The target is a DUF1801 domain-containing protein from the Terrabacteria group.

Target sequence: MADLESVEARIWELLEPYREELEEATIYGMPSLRWPGSGSHDYFAAVQRSARKVSLYAIAVDTWPETLQPSSARFQSTRTGKATFSFPSLDDELASELEEFLRRLYVLYREHHSSATT

Starting minibinder sequence: QFFRFSGLSSSEEREIEEMLEKLQEIHEEVISKVRNSSDARTIREALRRVKRIAREFLNADSSEREEYLSIVDTELEIAIDFLENKLEDLEQ

This is the structural model for those sequences.
């Protein structure tokens, strides 16, 4: 119980820097971060804590799968679907890789959406 | 009189149909275990877009299907994962 709450909190800590430009929204009733004015399905990240894991949905990776290429095999093994990353636990090594992955993905996500808004 | 151009193979169409069937089955199972109508409504509303897009994909002609393909597979997969996680929560 407290372990998965800590995992979820850690993921939100890694997402905190992006709140400067992204807005809070929801997708499927889950909290998400998306570009201001974008549709609910054009989110950067959404997070779901469940009984056995915390899921990160980073739908933008489907558009820019090259952002995963630098990640270790261990980090890439957290990917349980095309844009679904599953964390039954989150140690410092995985958290560091998640942070770097999110940073790479955000560069492309922000570039894409900022060119559409003026 | 007009020849229809296929934008996708029949195996891709079958896969999307199977995912939609799985989504419907899991959705019904989750709804049967949710105790209050507000939660049931929230879950149904959250999935409405994905179901609509998948059905539009299956009913579209081949030229329109290419427009939907890039979002249907990934969104169905996420919706199924979301519901599977929800079901695990309800079964504990």
């Amino acid at each position: 119980m407290a372990d998965l709450e800590s995992v979820e909190a850690r993921i939100w800590e890694l997402l905190e820097p992006y709140r400067e430009e992204l807005e809070e929204a929801t997708i499927y009733g889950m909290p998400s971060l998306r570009w201001p004015g974008s549709g609910s399905h054009d989110y950067f990240a959404a997070v779901q804590r469940s009984a056995r894991k915390v899921s990160l949905y980073a739908i933008a990776v489907d558009t820019w799968p090259e952002t995963l290429q630098p990640s270790s095999a261990r980090f890439q093994s957290t990917r349980t679907g095309k844009a679904t990353f599953s964390f039954p636990s989150l140690d410092d090594e995985l958290a560091s890789e998640l942070e770097e992955f999110l940073r790479r993905l955000y560069v492309l996500y922000r570039e894409h959406h900022s060119s559409a808004t003026t | 009189q007009f020849f229809r151009f296929s934008g996708l193979s029949s195996s891709e169409e079958r896969e999307i149909e199977e995912m939609l069937e799985k989504l419907q089955e899991i959705h019904e199972e989750v709804i049967s275990k949710v105790r209050n109508s507000s939660d049931a409504r929230t879950i149904r509303e959250a999935l409405r877009r994905v179901k609509r897009i998948a059905r539009e994909f299956l009913n579209a002609d081949s030229s329109e299907r290419e427009e939907y393909l890039s979002i249907v597979d990934t969104e169905l997969e996420i919706a199924i994962d979301f519901l599977e996680n929800k079901l695990e929560d309800l079964e504990q």

All structures and outcomes described here were computed, not measured.

## Round 1

L47F + D81L altered binder helices 2 and 3. L47 had rested against target Y28, while D81 formed a salt bridge with target K53 and a hydrogen bond with Y57. The predicted consequence was preserved binding, and the starting design remained the current lead. F47 made no steady contact and L81 lay against target T84, so the original contacts seemed dispensable.

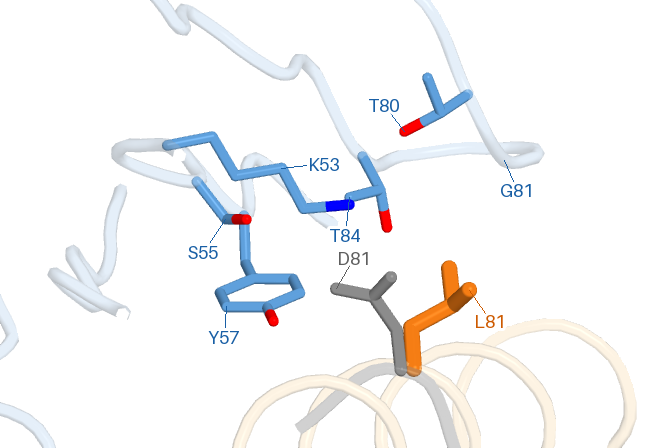
D81L beside target K53, Y57 and T84, with the old side chain gray, the new one orange and target residues blue. Here and below, any dashes link polar atoms that lie close in one sampled model; the text follows the consensus of the predictions, so the two can differ.

## Round 2

R49Q + T74I + D81V + E88M replaced residues that had hydrogen-bonded to target H41, D62 and Y57 and touched R52, respectively. In this model, the binder appeared no better or worse at binding, and the set was dropped. Q49 turned to target Y28, while I74, V81 and M88 stayed against their old neighbors. Nonpolar contact may have compensated for the lost hydrogen bonds.

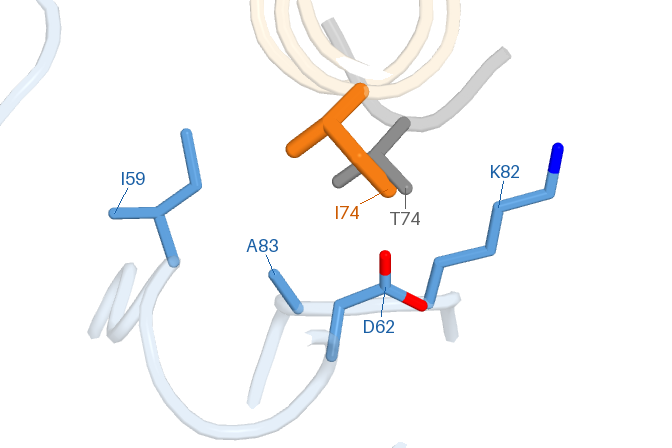
T74I near target I59, D62 and K82.

## Round 3

V50K replaced a helix 2 valine that leaned on target Y28. The sequence containing it was predicted to bind more loosely and was discarded. K50 found no steady partner, and binder R49, D73 and I78 each lost a contact. A long, charged side chain probably fitted poorly where a compact, nonpolar one had met the aromatic ring.

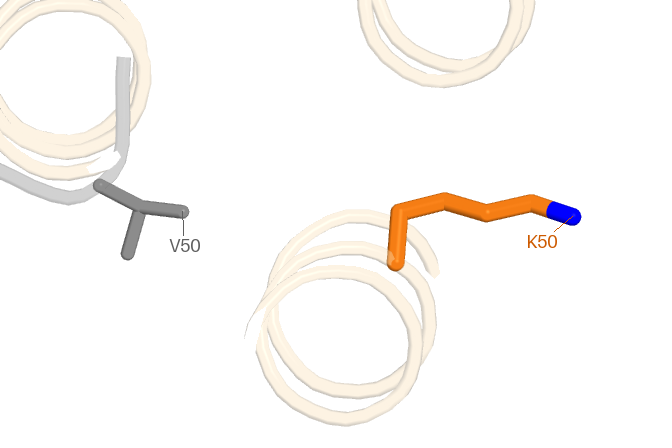
V50K, with the old binder laid onto the new pose and no target residue near enough to draw.

## Round 4

S10G + E75D changed a loop serine with no steady target contact and a helix 3 glutamate hydrogen-bonded to target H41. Predicted binding was preserved, so the current lead stood. D75 still touched H41 and made a backbone hydrogen bond with target Y28, suggesting that the shorter acid was an adequate substitute.

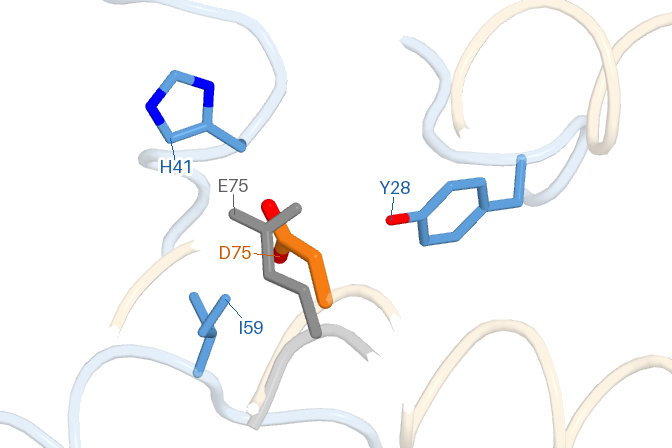
E75D among target Y28, H41 and I59.

## Round 5

E88A trimmed a side chain that lay against target R52, late in helix 3. The modelled binder appeared no better or worse for it, and glutamate stayed. A88 only grazed R52, so that contact probably contributed little in this design.

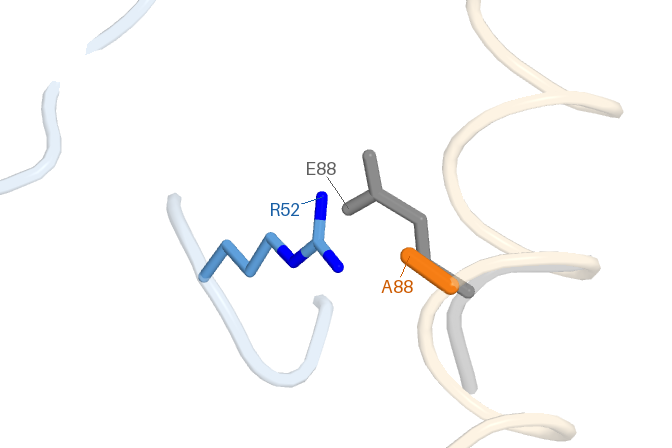
E88A next to target R52.

## Round 6

A79M + F82Q + D89M + Q92K affected helix 3 and the binder's tail. A79 had touched target Y28, F82 had nestled among Y28, M30 and Q48, D89 had hydrogen-bonded to the A51 backbone, and Q92 had no steady partner. This sequence was predicted to bind far more loosely and was rejected.

M79 and Q82 kept the same neighbors, M89 lost the hydrogen bond, and K92 reached target A51. Removing an aromatic ring from a largely nonpolar patch was a plausible cause, as was crowding at position 79, but no replacement was tested alone.

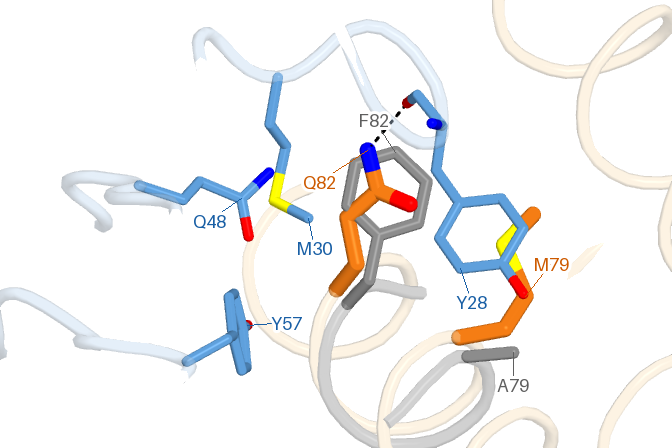
F82Q and A79M near target Y28, M30, Q48 and Y57.

## Round 7

E75T revisited the glutamate hydrogen-bonded to target H41. The computed consequence was preserved binding, with no change of lead. T75 merely brushed target Y28, H41 and I59, which suggested that the hydrogen bond was not essential.

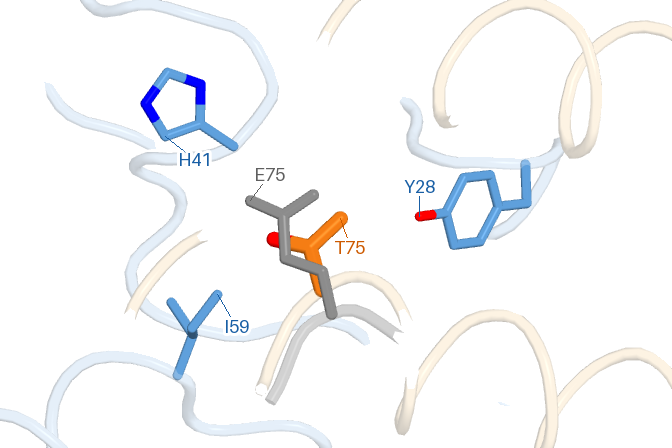
E75T beside target Y28, H41 and I59.

## Round 8

D73F + A79S replaced a helix 3 aspartate salt-bridged to target K82 and the alanine against target Y28. In this model, the pair left the binder worse at binding and was dropped. F73 scarcely reached K82, and S79 hydrogen-bonded to Y28. Farther along, binder N85 lost contacts with target Q48, S50 and S55, so either replacement may have disturbed the seating of the helix.

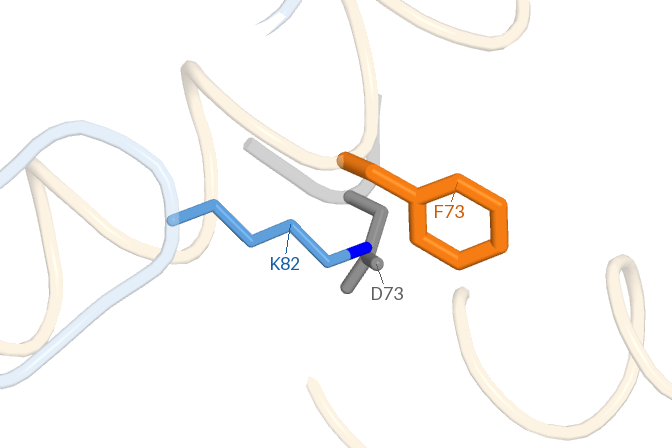
D73F next to target K82.

## Round 9

In R49M + E77A + F82Y + K86L, the old residues had respectively hydrogen-bonded to target H41, hydrogen-bonded to the K82 backbone, sat among Y28, M30 and Q48, and grazed Q48. The sequence was predicted to bind about as tightly as the current lead, which stayed.

M49 lost H41, A77 still touched K82, and L86 remained marginal. Y82 kept the phenylalanine's contacts and added a hydrogen bond to the target Y28 backbone, consistent with this patch accepting either aromatic ring.

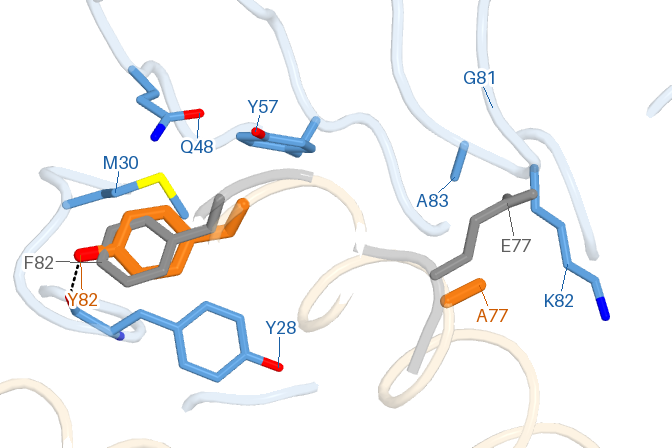
F82Y and E77A with target Y28, M30, Q48, Y57 and K82.

## Round 10

L47M returned to the helix 2 leucine against target Y28. The predicted consequence was strengthened binding, and this design became the current lead. M47 also touched Y28, and binder S70 gained a hydrogen bond to target D62. Flexible methionine may have fitted better than leucine or phenylalanine, though the contacts did not clearly explain the gain.

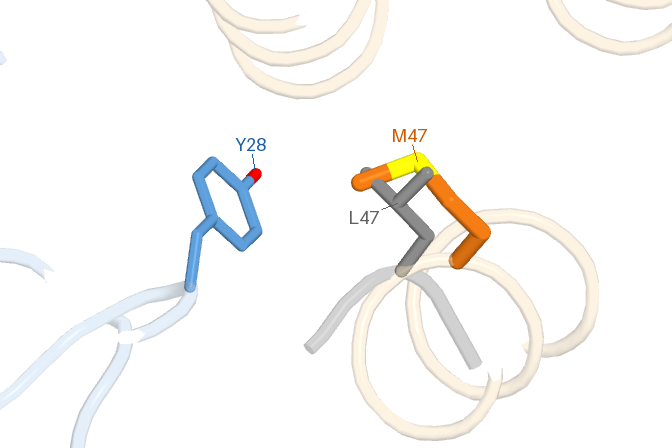
L47M beside target Y28.

## Round 11

R52S + T74R replaced a helix 2 arginine with no steady target contact and the helix 3 threonine that touched target I59 and hydrogen-bonded to D62. In this model, the binder appeared better at binding, and both replacements were carried forward.

Binder S52 made no steady contact either. R74 formed a salt bridge with D62 and lay along target I59 and A83. Its reach and charge plausibly helped, although its effect was not separated from that of R52S.

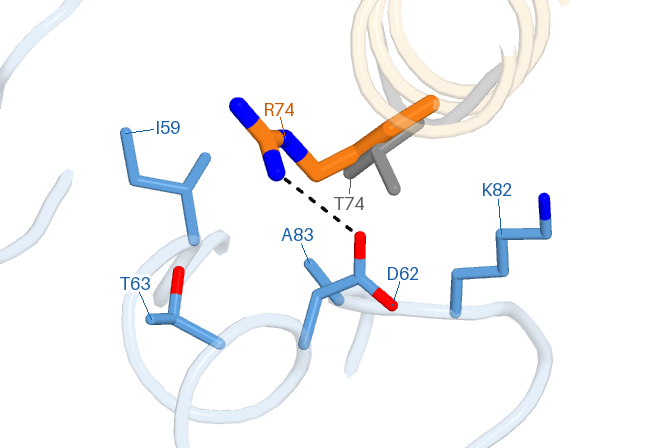
T74R among target I59, D62, K82 and A83.

## Round 12

R49E + N85V changed the arginine hydrogen-bonded to target H41 and a helix 3 asparagine hydrogen-bonded to target Q48 and S55. The sequence containing them was predicted to bind more loosely and was set aside. E49 hardly reached the target, and V85 only rested against Q48. Since position 49 had tolerated losing H41 before, valine's inability to make side-chain hydrogen bonds was the likelier cause, though the new negative charge could also have mattered.

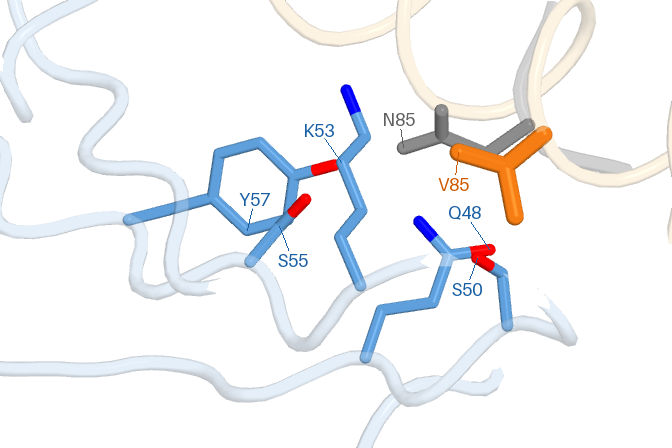
N85V facing target Q48, S50, S55 and Y57.

## Round 13

R49Y + L76V replaced the same arginine at target H41 and a helix 3 leucine with no steady target contact. Computed binding strengthened, giving a new current lead. Y49 lay against H41, V76 stayed off the interface, and binder T42 met target Y28 as V50 and A79 lost it. Ring-to-ring contact with the histidine may have helped, or V76 may have adjusted how the helices sat together.

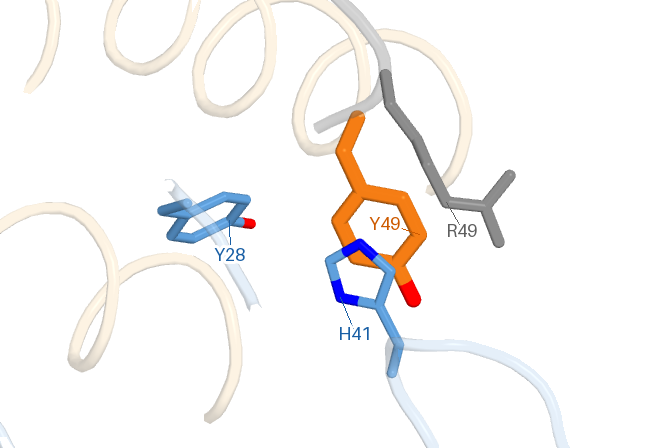
R49Y near target Y28 and H41.

## Round 14

S10G + D73S + E77D + D81Q combined the loop replacement with three in helix 3. S10 had no steady partner, D73 was salt-bridged to target K82, E77 hydrogen-bonded to that residue's backbone, and D81 bonded to target K53, S55 and Y57. The modelled binder appeared better at binding, and all four were kept.

G10 remained off the interface, while S73 and D77 both hydrogen-bonded to K82. Q81 rested on target Y57 and T84 and hydrogen-bonded to T80. Target K53 now paired with binder N85 and E88. This rearranged polar network may explain the gain, but no single replacement could be credited.

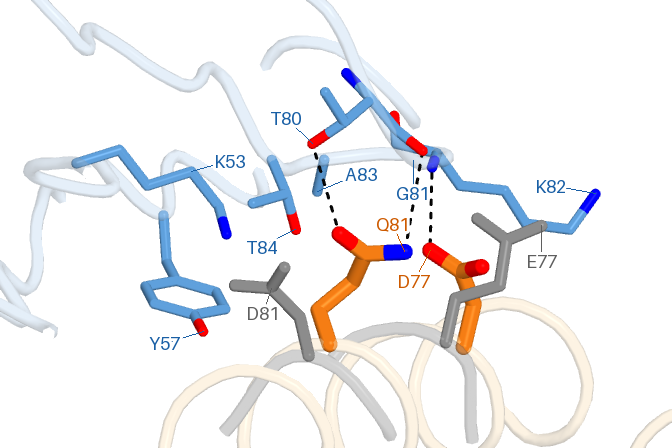
D81Q and E77D with target K53, Y57, T80, K82 and T84.

## Round 15

R74Y replaced the arginine that touched target I59 and formed a salt bridge with D62. The sequence was predicted to bind with about the same tightness, so arginine stayed. Y74 spread across target I59, V61, D62, K82 and A83, and this broader contact apparently offset the lost charge pair.

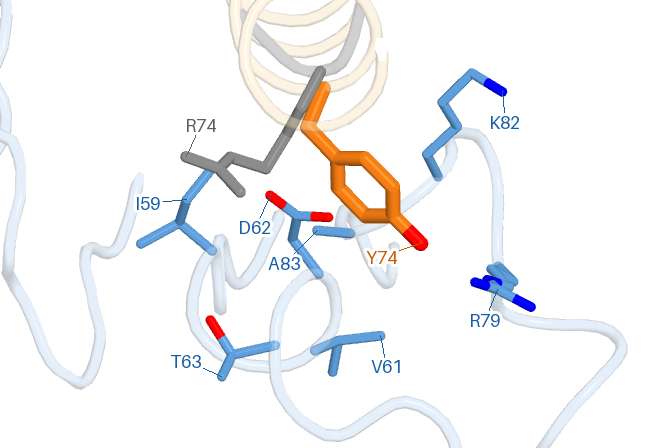
R74Y among target I59, V61, D62, K82 and A83.

## Round 16

D77E + E88R changed the aspartate bonded to the target K82 backbone and the glutamate that now bonded to target S50, the R52 backbone and K53. The predicted consequence was greatly weakened binding, and the pair was rejected.

The model could not place this binder reliably, so no new contacts could be read. Glutamate had served at position 77 earlier, and neutral residues had been tolerated at 88. Suspicion therefore fell on R88, whose positive charge could repel target R52 and K53.

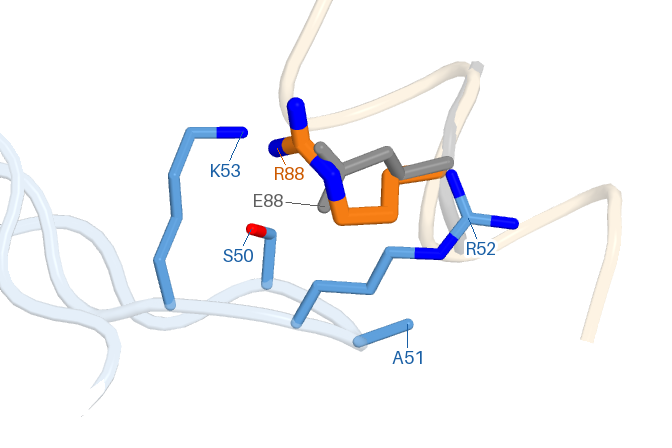
E88R near target S50, R52 and K53, with the variant laid onto the earlier design's pose.

## Round 17

A46V + Y49H replaced helix 2 residues touching target Y28 and H41, respectively. In this model, the binder appeared no better or worse at binding, and the current lead was retained. V46 still met Y28, and H49 kept a ring against H41 while adding a hydrogen bond, so both seemed to fill the old roles.

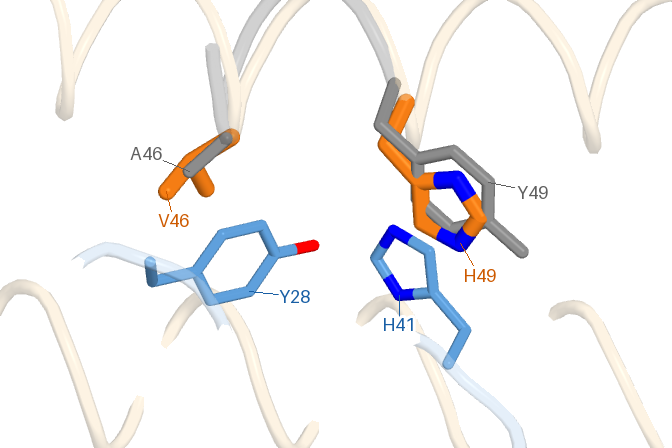
Y49H and A46V beside target H41 and Y28.

## What the predictions favor

The best design came from round 14 and carried S10G + L47M + R49Y + R52S + D73S + T74R + L76V + E77D + D81Q. It was predicted to bind far better than the start, with a confidently modelled interface.

Final sequence: QFFRFSGLSGSEEREIEEMLEKLQEIHEEVISKVRNSSDARTIREAMRYVKSIAREFLNADSSEREEYLSIVSREVDIAIQFLENKLEDLEQ

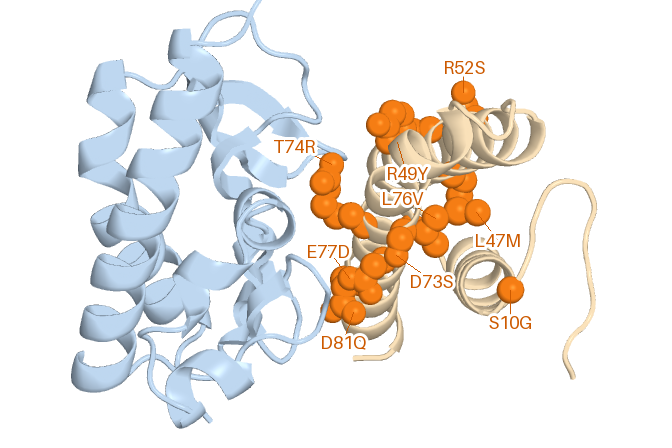
The final complex, with the target pale blue, the binder pale orange and side chains differing from the start as orange spheres.

Binder helix 3 carried most of the interface. The predictions favored an aromatic residue at 82 against target Y28 and M30, with I78 beside target Y57. They also favored a large residue, arginine or tyrosine, at 74 over target I59 and D62. Polar residues completed this face: S73 and D77 at target K82, Q81 at T80, N85 among Q48, K53, S55 and Y57, and E88 and D89 along the S50 to K53 stretch. On helix 2, the predictions favored methionine at 47, a small nonpolar residue at 46 by target Y28, and a ring at 49 against target H41. Position 75 was permissive.

The clearest replacement to avoid was lysine at binder position 50. Arginine at 88, glutamine at 82, valine at 85, phenylalanine at 73 and departures from alanine at 79 were also suspect, though each accompanied weaker predicted binding only in combination with other replacements.